The binder covered a patch on a VOC domain-containing protein from Pseudoalteromonadaceae, made of an acidic helix and the neighboring strand and loops, with several hydrophobic side chains exposed. It was an 89-residue minibinder that met this surface with its second and third helices. All structures and effects on binding described here were computed, not measured.

Target sequence: MRYLKTIIYVDNVEEVLDFYYQAFGLSAVEFTESADYGELNTGQVTLGFASHPYAQAQFKQSYIRSQPKQPALGFELTMLCNNVSESYDKAVAAGAEPLMPPCSKNEHTQAYVRAIDGTLVALVS

Starting binder: DDLDDADFEEAARIFANSDNEKVRRFFRVFEHFWDLFRAGNLDNPRDALTQLRYLRFKLRRIYNSGGITEEQYRFMLRVLERLFERLSQ

Predicted structure:
């Protein structure tokens, strides 16, 4: 068995793909003609986004939808950065919600934002 | 050489201040790409070509929805195709 990809279910796939490119430099590498599914190149494991109707067509179980104005779901994405302060500023300028400003300890810098889909994102060096 | 700031300025005139939010969002994504291209900061040519395909996809969607005219579509498509050719070396 191999871990293939992570999929985050979102309200608007195209807006989220655009956000992740502007905020973190992750390019869209796969997307459907109806724009209800897309994938980002992370340089590692594939990160995908799907619409709620796309997900519900695959399975009938309900789930808690990630929303920027609700408590975050219990997972995070961690982004390795060359410069956390610059990456944090770019993410906020692209529409991310600031959570924890850049803080340095023992030659490591860390910050947190929420993506426009409500996902917790750690920026680390 | 056949891509310059005049092409960017024309794209900005058409797309940046459109009444259509999808058209304005297209331009913000394109502007981000253009700034990296002009600065020589496109680190991975394969990723850059993939992003251009995505921009072309977005452009077609706003054209099909009536957000831009055929002339505006053809202009912008030509800009994206020249970028693609430049980066495919």
């Amino acid at each position: 068995m191999r871990y293939l990809k992570t999929i985050i279910y979102v309200d608007n796939v195209e807006e989220v793909l655009d956000f992740y490119y502007q905020a973190f430099g992750l390019s869209a590498v796969e997307f459907t003609e109806s724009a209800d599914y897309g994938e980002l190149n992370t340089g590692q494991v594939t990160l995908g986004f799907a619409s709620h109707p796309y997900a519900q067509a695959q399975f009938k179980q309900s789930y808690i939808r990630s929303q920027p104005k609700q408590p975050a779901l219990g997972f995070e994405l961690t982004m390795l950065c060359n410069n956390v302060s610059e990456s944090y500023d770019k993410a906020v300028a692209a529409g991310a919600e600031p959570l924890m400003p850049p803080c340095s300890k023992n030659e490591h810098t860390q910050a947190y934002v929420r993506a426009i889909d409500g996902t917790l994102v750690a920026l680390v060096s | 050489d056949d891509l310059d700031d005049a092409d960017f300025e024309e794209a900005a005139r058409i797309f940046a201040n459109s009444d259509n939010e999808k058209v304005r969002r297209f331009f913000r994504v394109f502007e981000h790409f253009w700034d990296l291209f002009r600065a020589g900061n496109l680190d991975n040519p394969r990723d850059a070509l993939t992003q251009l395909r995505y921009l072309r996809f977005k452009l077609r969607r706003i054209y099909n929805s009536g957000g831009i005219t055929e002339e505006q579509y053809r202009f912008m498509l030509r800009v994206l195709e020249r970028l693609f050719e430049r980066l495919s070396q």

## Mutant 1

H32Q with Y54W gave a better predicted binder than the start, and both changes were kept. On helix 3, W54 preserved tyrosine's packing against target L17, A28 and F31 and its hydrogen bond to D18, while the larger ring also reached E14. On helix 2, Q32 stayed against target Y21 and Q22 and added a hydrogen bond to the Y21 backbone. Either change could have supplied the gain.

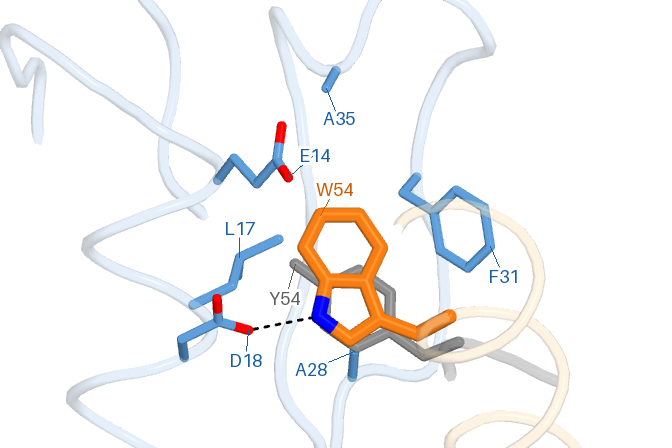
Y54W near target E14, L17, D18 and F31, with the old side chain gray, the new one orange and target residues blue. Throughout, dashed lines are the polar contacts of just the one model drawn; the text goes by what most predictions agree on, which may be fewer bonds.

## Mutant 2

W54H with F57V was predicted to destabilize the complex greatly relative to mutant 1. Histidine lost the contact with target E14 and the hydrogen bond to D18, while valine still touched target F31 and E33 but no longer A35. Both smaller side chains probably covered this surface less fully.

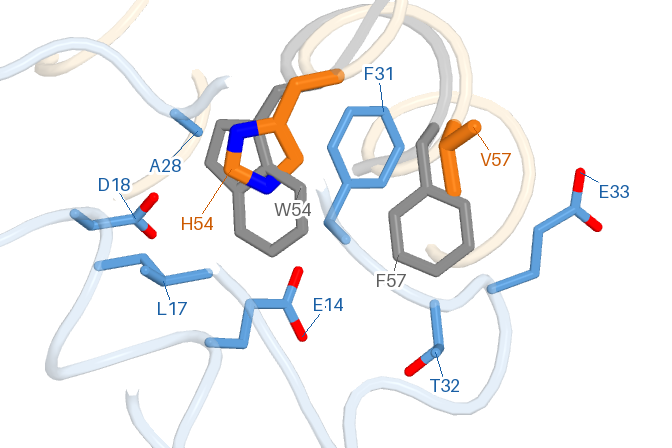
W54H and F57V near target E14, D18, F31 and E33.

## Mutant 3

The calculation strongly disfavored F33V with W54N and found no reliable binding pose. Binder F33 had only grazed target Y21, so losing tryptophan's broad packing seemed the likelier cause, although the changes were not separated.

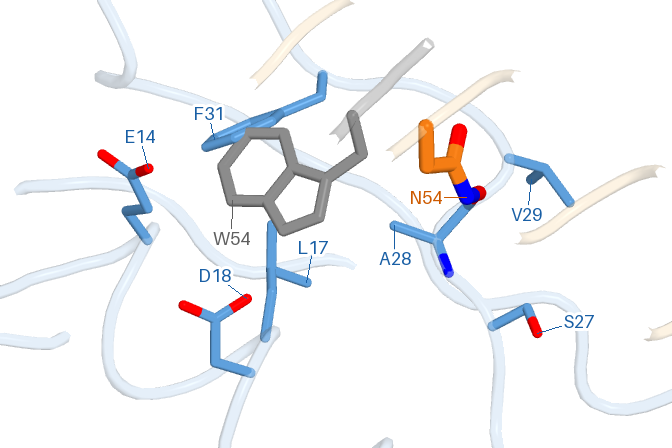
W54N near target L17, D18, A28 and F31.

## Mutant 4

R28L with W54F made a far poorer predicted binder, whose placement was uncertain. Binder R28 had formed a backbone hydrogen bond with target Q22. Phenylalanine is aromatic but cannot donate tryptophan's hydrogen bond to target D18, which may have contributed.

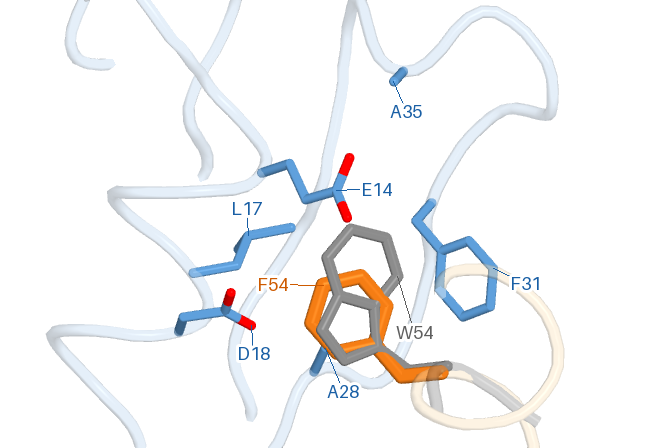
W54F near target L17, D18, A28 and F31.

## Mutant 5

R25Y with F57Q was expected to hurt. On helix 2, tyrosine replaced a salt bridge to target D18 with a hydrogen bond. Glutamine kept touching target F31 but traded packing on E33 and A35 for hydrogen bonds to the T32 and E33 backbone. The new polar contacts apparently did not repay the lost charge and aromatic surface.

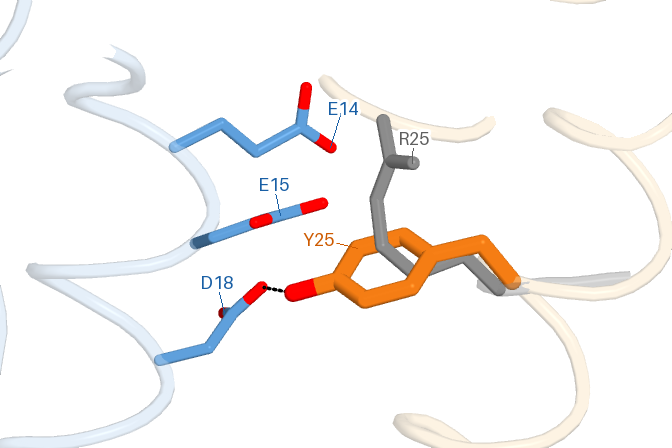
R25Y near target E14, E15 and D18, with the old binder overlaid on the new pose.

## Mutant 6

T50E with K58M, both on helix 3, was heavily disfavored by the calculation, and no dependable complex emerged. T50 had rested on target V29, and K58 had formed salt bridges with target E14 and D18. Adding an acid while removing a base plausibly suited this acidic patch badly.

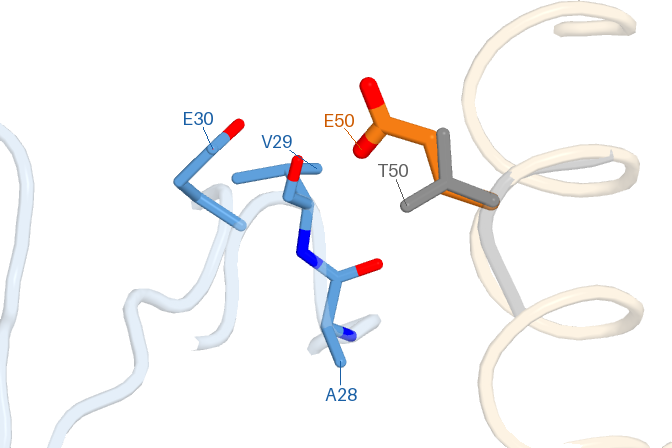
T50E near target A28, V29 and E30, overlaid on the earlier design's pose.

## Mutant 7

R53H with F57M left predicted binding about the same, so mutant 1 remained the best design so far. Histidine settled against target F31, which arginine had only brushed. Methionine held target F31 and E33 but gave up A35, which binder W54 picked up. A flexible hydrophobic residue thus seemed tolerable at 57.

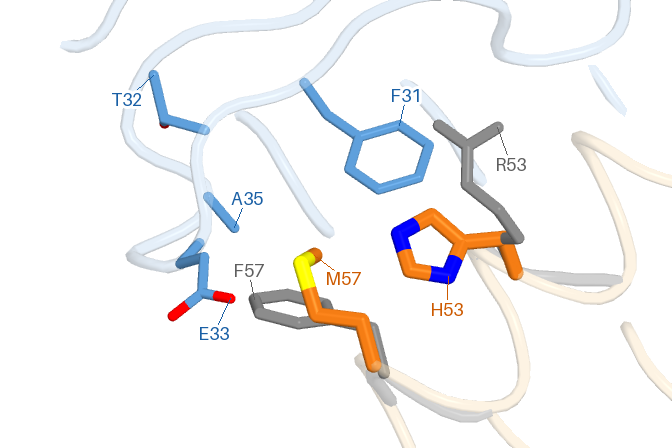
F57M and R53H near target F31, E33 and A35.

## Mutant 8

Together, F33R, Q51L and F57N were predicted to be strongly destabilizing, with no trustworthy pose to inspect. Binder Q51 had touched target Y21 and hydrogen-bonded to the A28 backbone, a bond leucine's side chain cannot make. Both phenylalanines also became polar, leaving several possible causes.

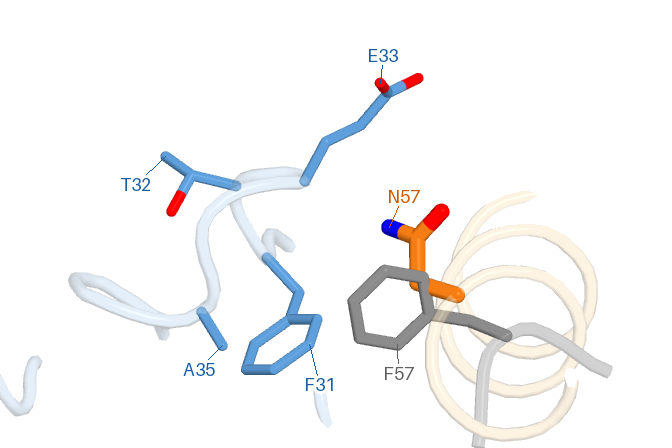
F57N near target F31, E33 and A35.

## Mutant 9

R28F, Q51E and R53I produced a much poorer predicted binder that could not be placed confidently. The original residues had contacted target Q22, Y21 and A28 and, faintly, F31. The shift toward negative charge may have mattered, but no modelled contacts could confirm that.

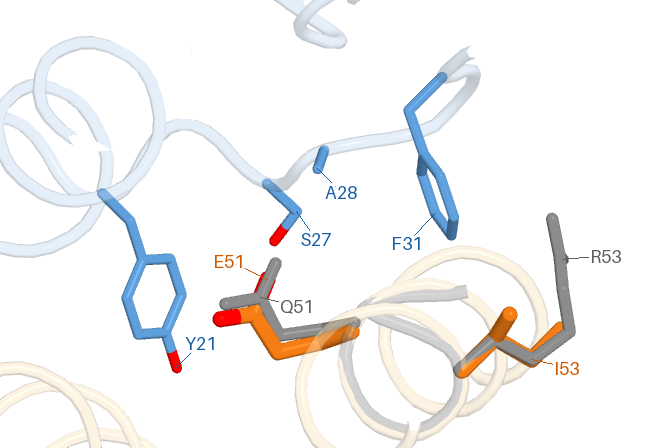
Q51E and R53I near target Y21, A28 and F31, overlaid on the earlier design's pose.

## Mutant 10

D47I with R53E was predicted to stabilize the complex greatly, and this became the best design so far. On helix 3, isoleucine gave up aspartate's hydrogen bond to target N41 but packed against both N41 and V29. E53, like the arginine before it, hardly reached target F31. Binder F33 also gained a backbone hydrogen bond with target Y21, and binder Q51 met target S27. The new hydrophobic contact at 47 offered the simplest explanation, though it was never tested alone.

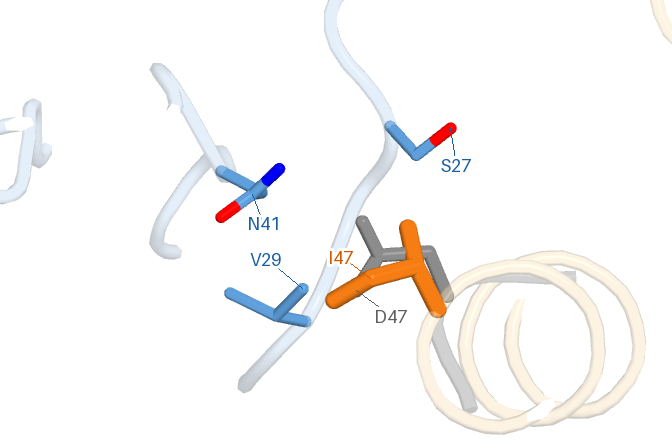
D47I near target S27, V29 and N41.

## Mutant 11

R25S with Q32D was expected to hurt badly compared with mutant 10. Serine lost arginine's salt bridge to target D18 and its packing on E15. Aspartate lost the hydrogen bond to the target Y21 backbone and the contact with Q22. Helix 2 probably needed longer side chains here, and the charge shift may have added repulsion.

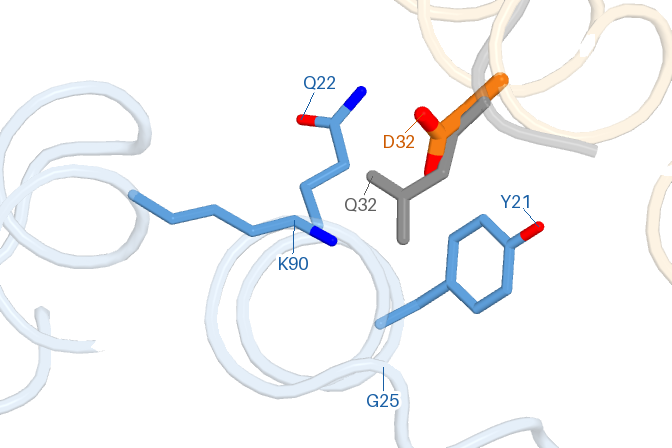
Q32D near target Y21, Q22 and K90.

## Mutant 12

The calculation disfavored Q32M with R61K. Lysine retained the salt bridge from helix 3 to target E14, and methionine still lay against target Y21 and Q22. However, the hydrogen bond to the Y21 backbone disappeared, as did one from binder T50 to target A28, suggesting that packing alone did not replace glutamine's amide.

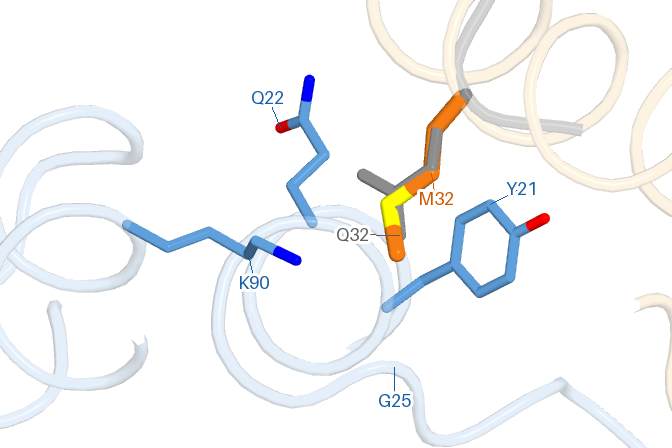
Q32M near target Y21, Q22 and K90.

## Mutant 13

K58E with R61Q was predicted to destabilize the complex severely, and no convincing pose remained. The changes removed both helix 3 partners of target E14 and put an acid where lysine had also paired with target D18. Charge repulsion was a reasonable inference.

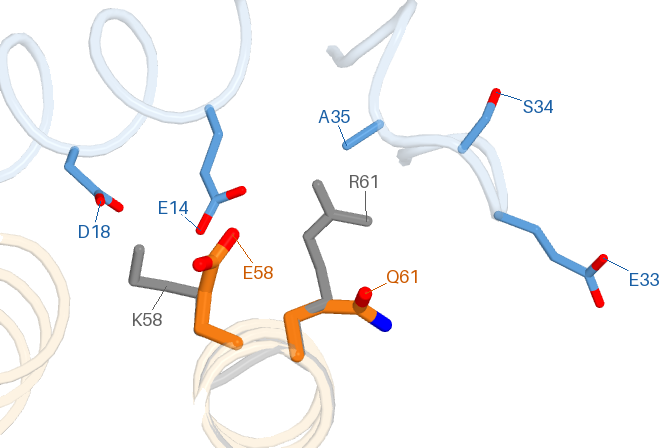
K58E and R61Q near target E14, D18 and E33, overlaid on the earlier design's pose.

## Mutant 14

V29K, I47N and K58Y gave a far poorer predicted binder with no reliable placement. Binder V29 had nestled against target D18, Y21 and Q22, and binder I47 against target V29 and N41. Both turned polar just as the K58 salt bridges were removed, so no single change could be blamed.

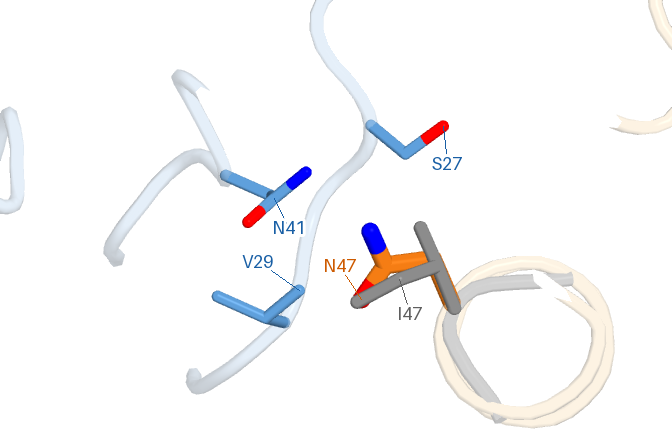
I47N near target S27, V29 and N41, overlaid on the earlier design's pose.

## Mutant 15

I47K with Q51F was strongly disfavored by the calculation. Lysine touched target N41 but lost V29. Phenylalanine stayed on target Y21 and S27, but the hydrogen bonds from binder positions 50 and 51 to the target A28 backbone both vanished. Lost packing, lost bonds or both could have been responsible.

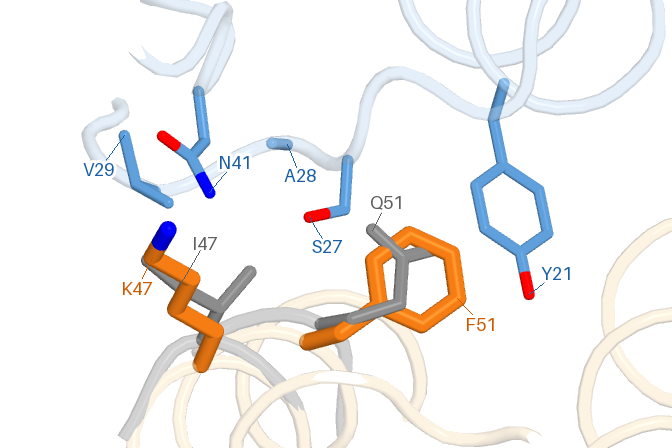
Q51F and I47K near target Y21, A28, V29 and N41.

## Mutant 16

F8L, L36E and T50S were expected to help, and all were carried forward. Position 8, on helix 1, had no consistent target contact before or after, and E36, on helix 2, lost leucine's faint touch on target Y21. Serine stayed against target V29 but dropped threonine's hydrogen bond to the A28 backbone. These contacts did not explain the gain.

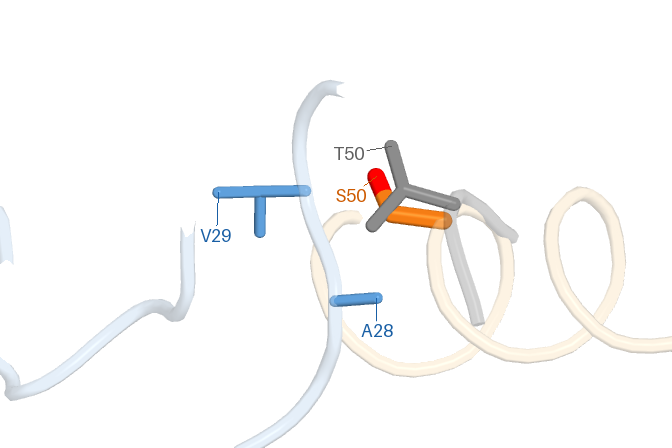
T50S near target A28 and V29.

## Mutant 17

Q51E with K58A was a poorer predicted binder than mutant 16. Glutamate kept the contact with target Y21 and the hydrogen bond to the A28 backbone, but lost S27. Alanine gave up the salt bridges to target E14 and D18 and scarcely reached E14. New hydrogen bonds from binder S50 to the target backbone apparently did not compensate.

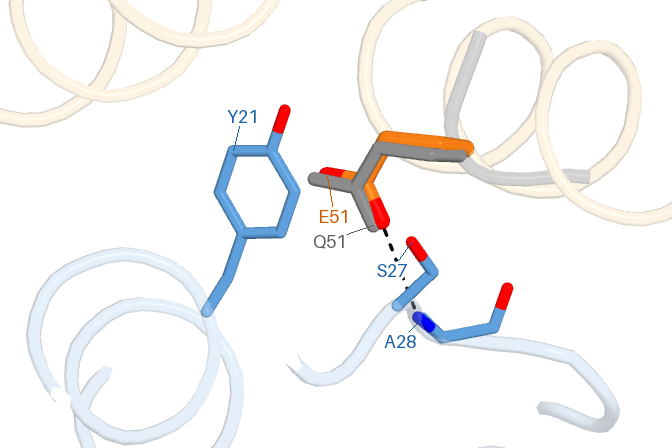
Q51E near target Y21, S27 and A28.

## Mutant 18

D1S, Q51F and K58Q were about neutral in the calculation and were not kept. Position 1, in a loop, made no lasting target contact. Phenylalanine packed on target A28 instead of hydrogen-bonding to it, and Q58 replaced the salt bridges with a hydrogen bond to target E14. Neither Q51 nor K58 therefore looked indispensable, which cast more suspicion on I47K in mutant 15.

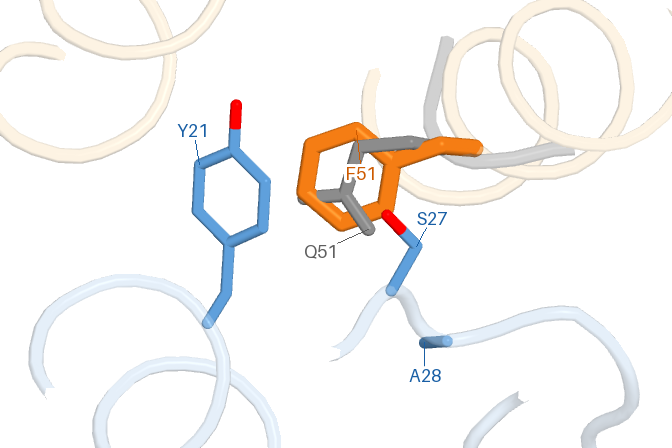
Q51F near target Y21, S27 and A28.

## The final design and what the target wanted

Mutant 16 was the best overall and a far better predicted binder than the start. It carried F8L, H32Q, L36E, D47I, T50S, R53E and Y54W.

Final binder: DDLDDADLEEAARIFANSDNEKVRRFFRVFEQFWDEFRAGNLDNPRIALSQLEWLRFKLRRIYNSGGITEEQYRFMLRVLERLFERLSQ

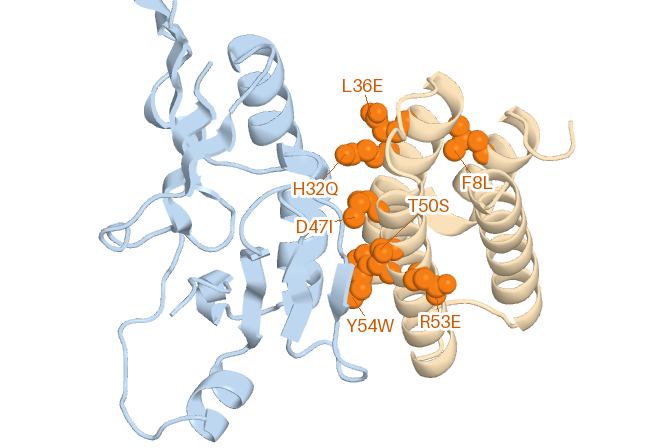
The final complex, with the target pale blue, the binder pale orange and side chains that differ from the start as orange spheres.

The predictions favored hydrophobic coverage along binder helix 3. That meant isoleucine at 47 against target V29, phenylalanine or possibly methionine at 57 against target F31, and tryptophan at 54, spanning target L17, A28 and F31 while hydrogen-bonding to D18. On helix 2, they favored keeping valine at 29 and placing glutamine at 32, both against target Y21 and Q22, with the amide bonding to the backbone.

Around target E14 and D18, the calculation favored basic residues at binder positions 25, 58 and 61, although glutamine at 58 was tolerated in one combination. Serine or threonine fitted at 50, and glutamine or, in that same combination, phenylalanine at 51. Disfavored mutants included those with smaller residues at 54, polar ones at 47 or 57, or acids at 32, 50, 51 or 58. Because every mutant combined changes, each of these preferences remained an inference.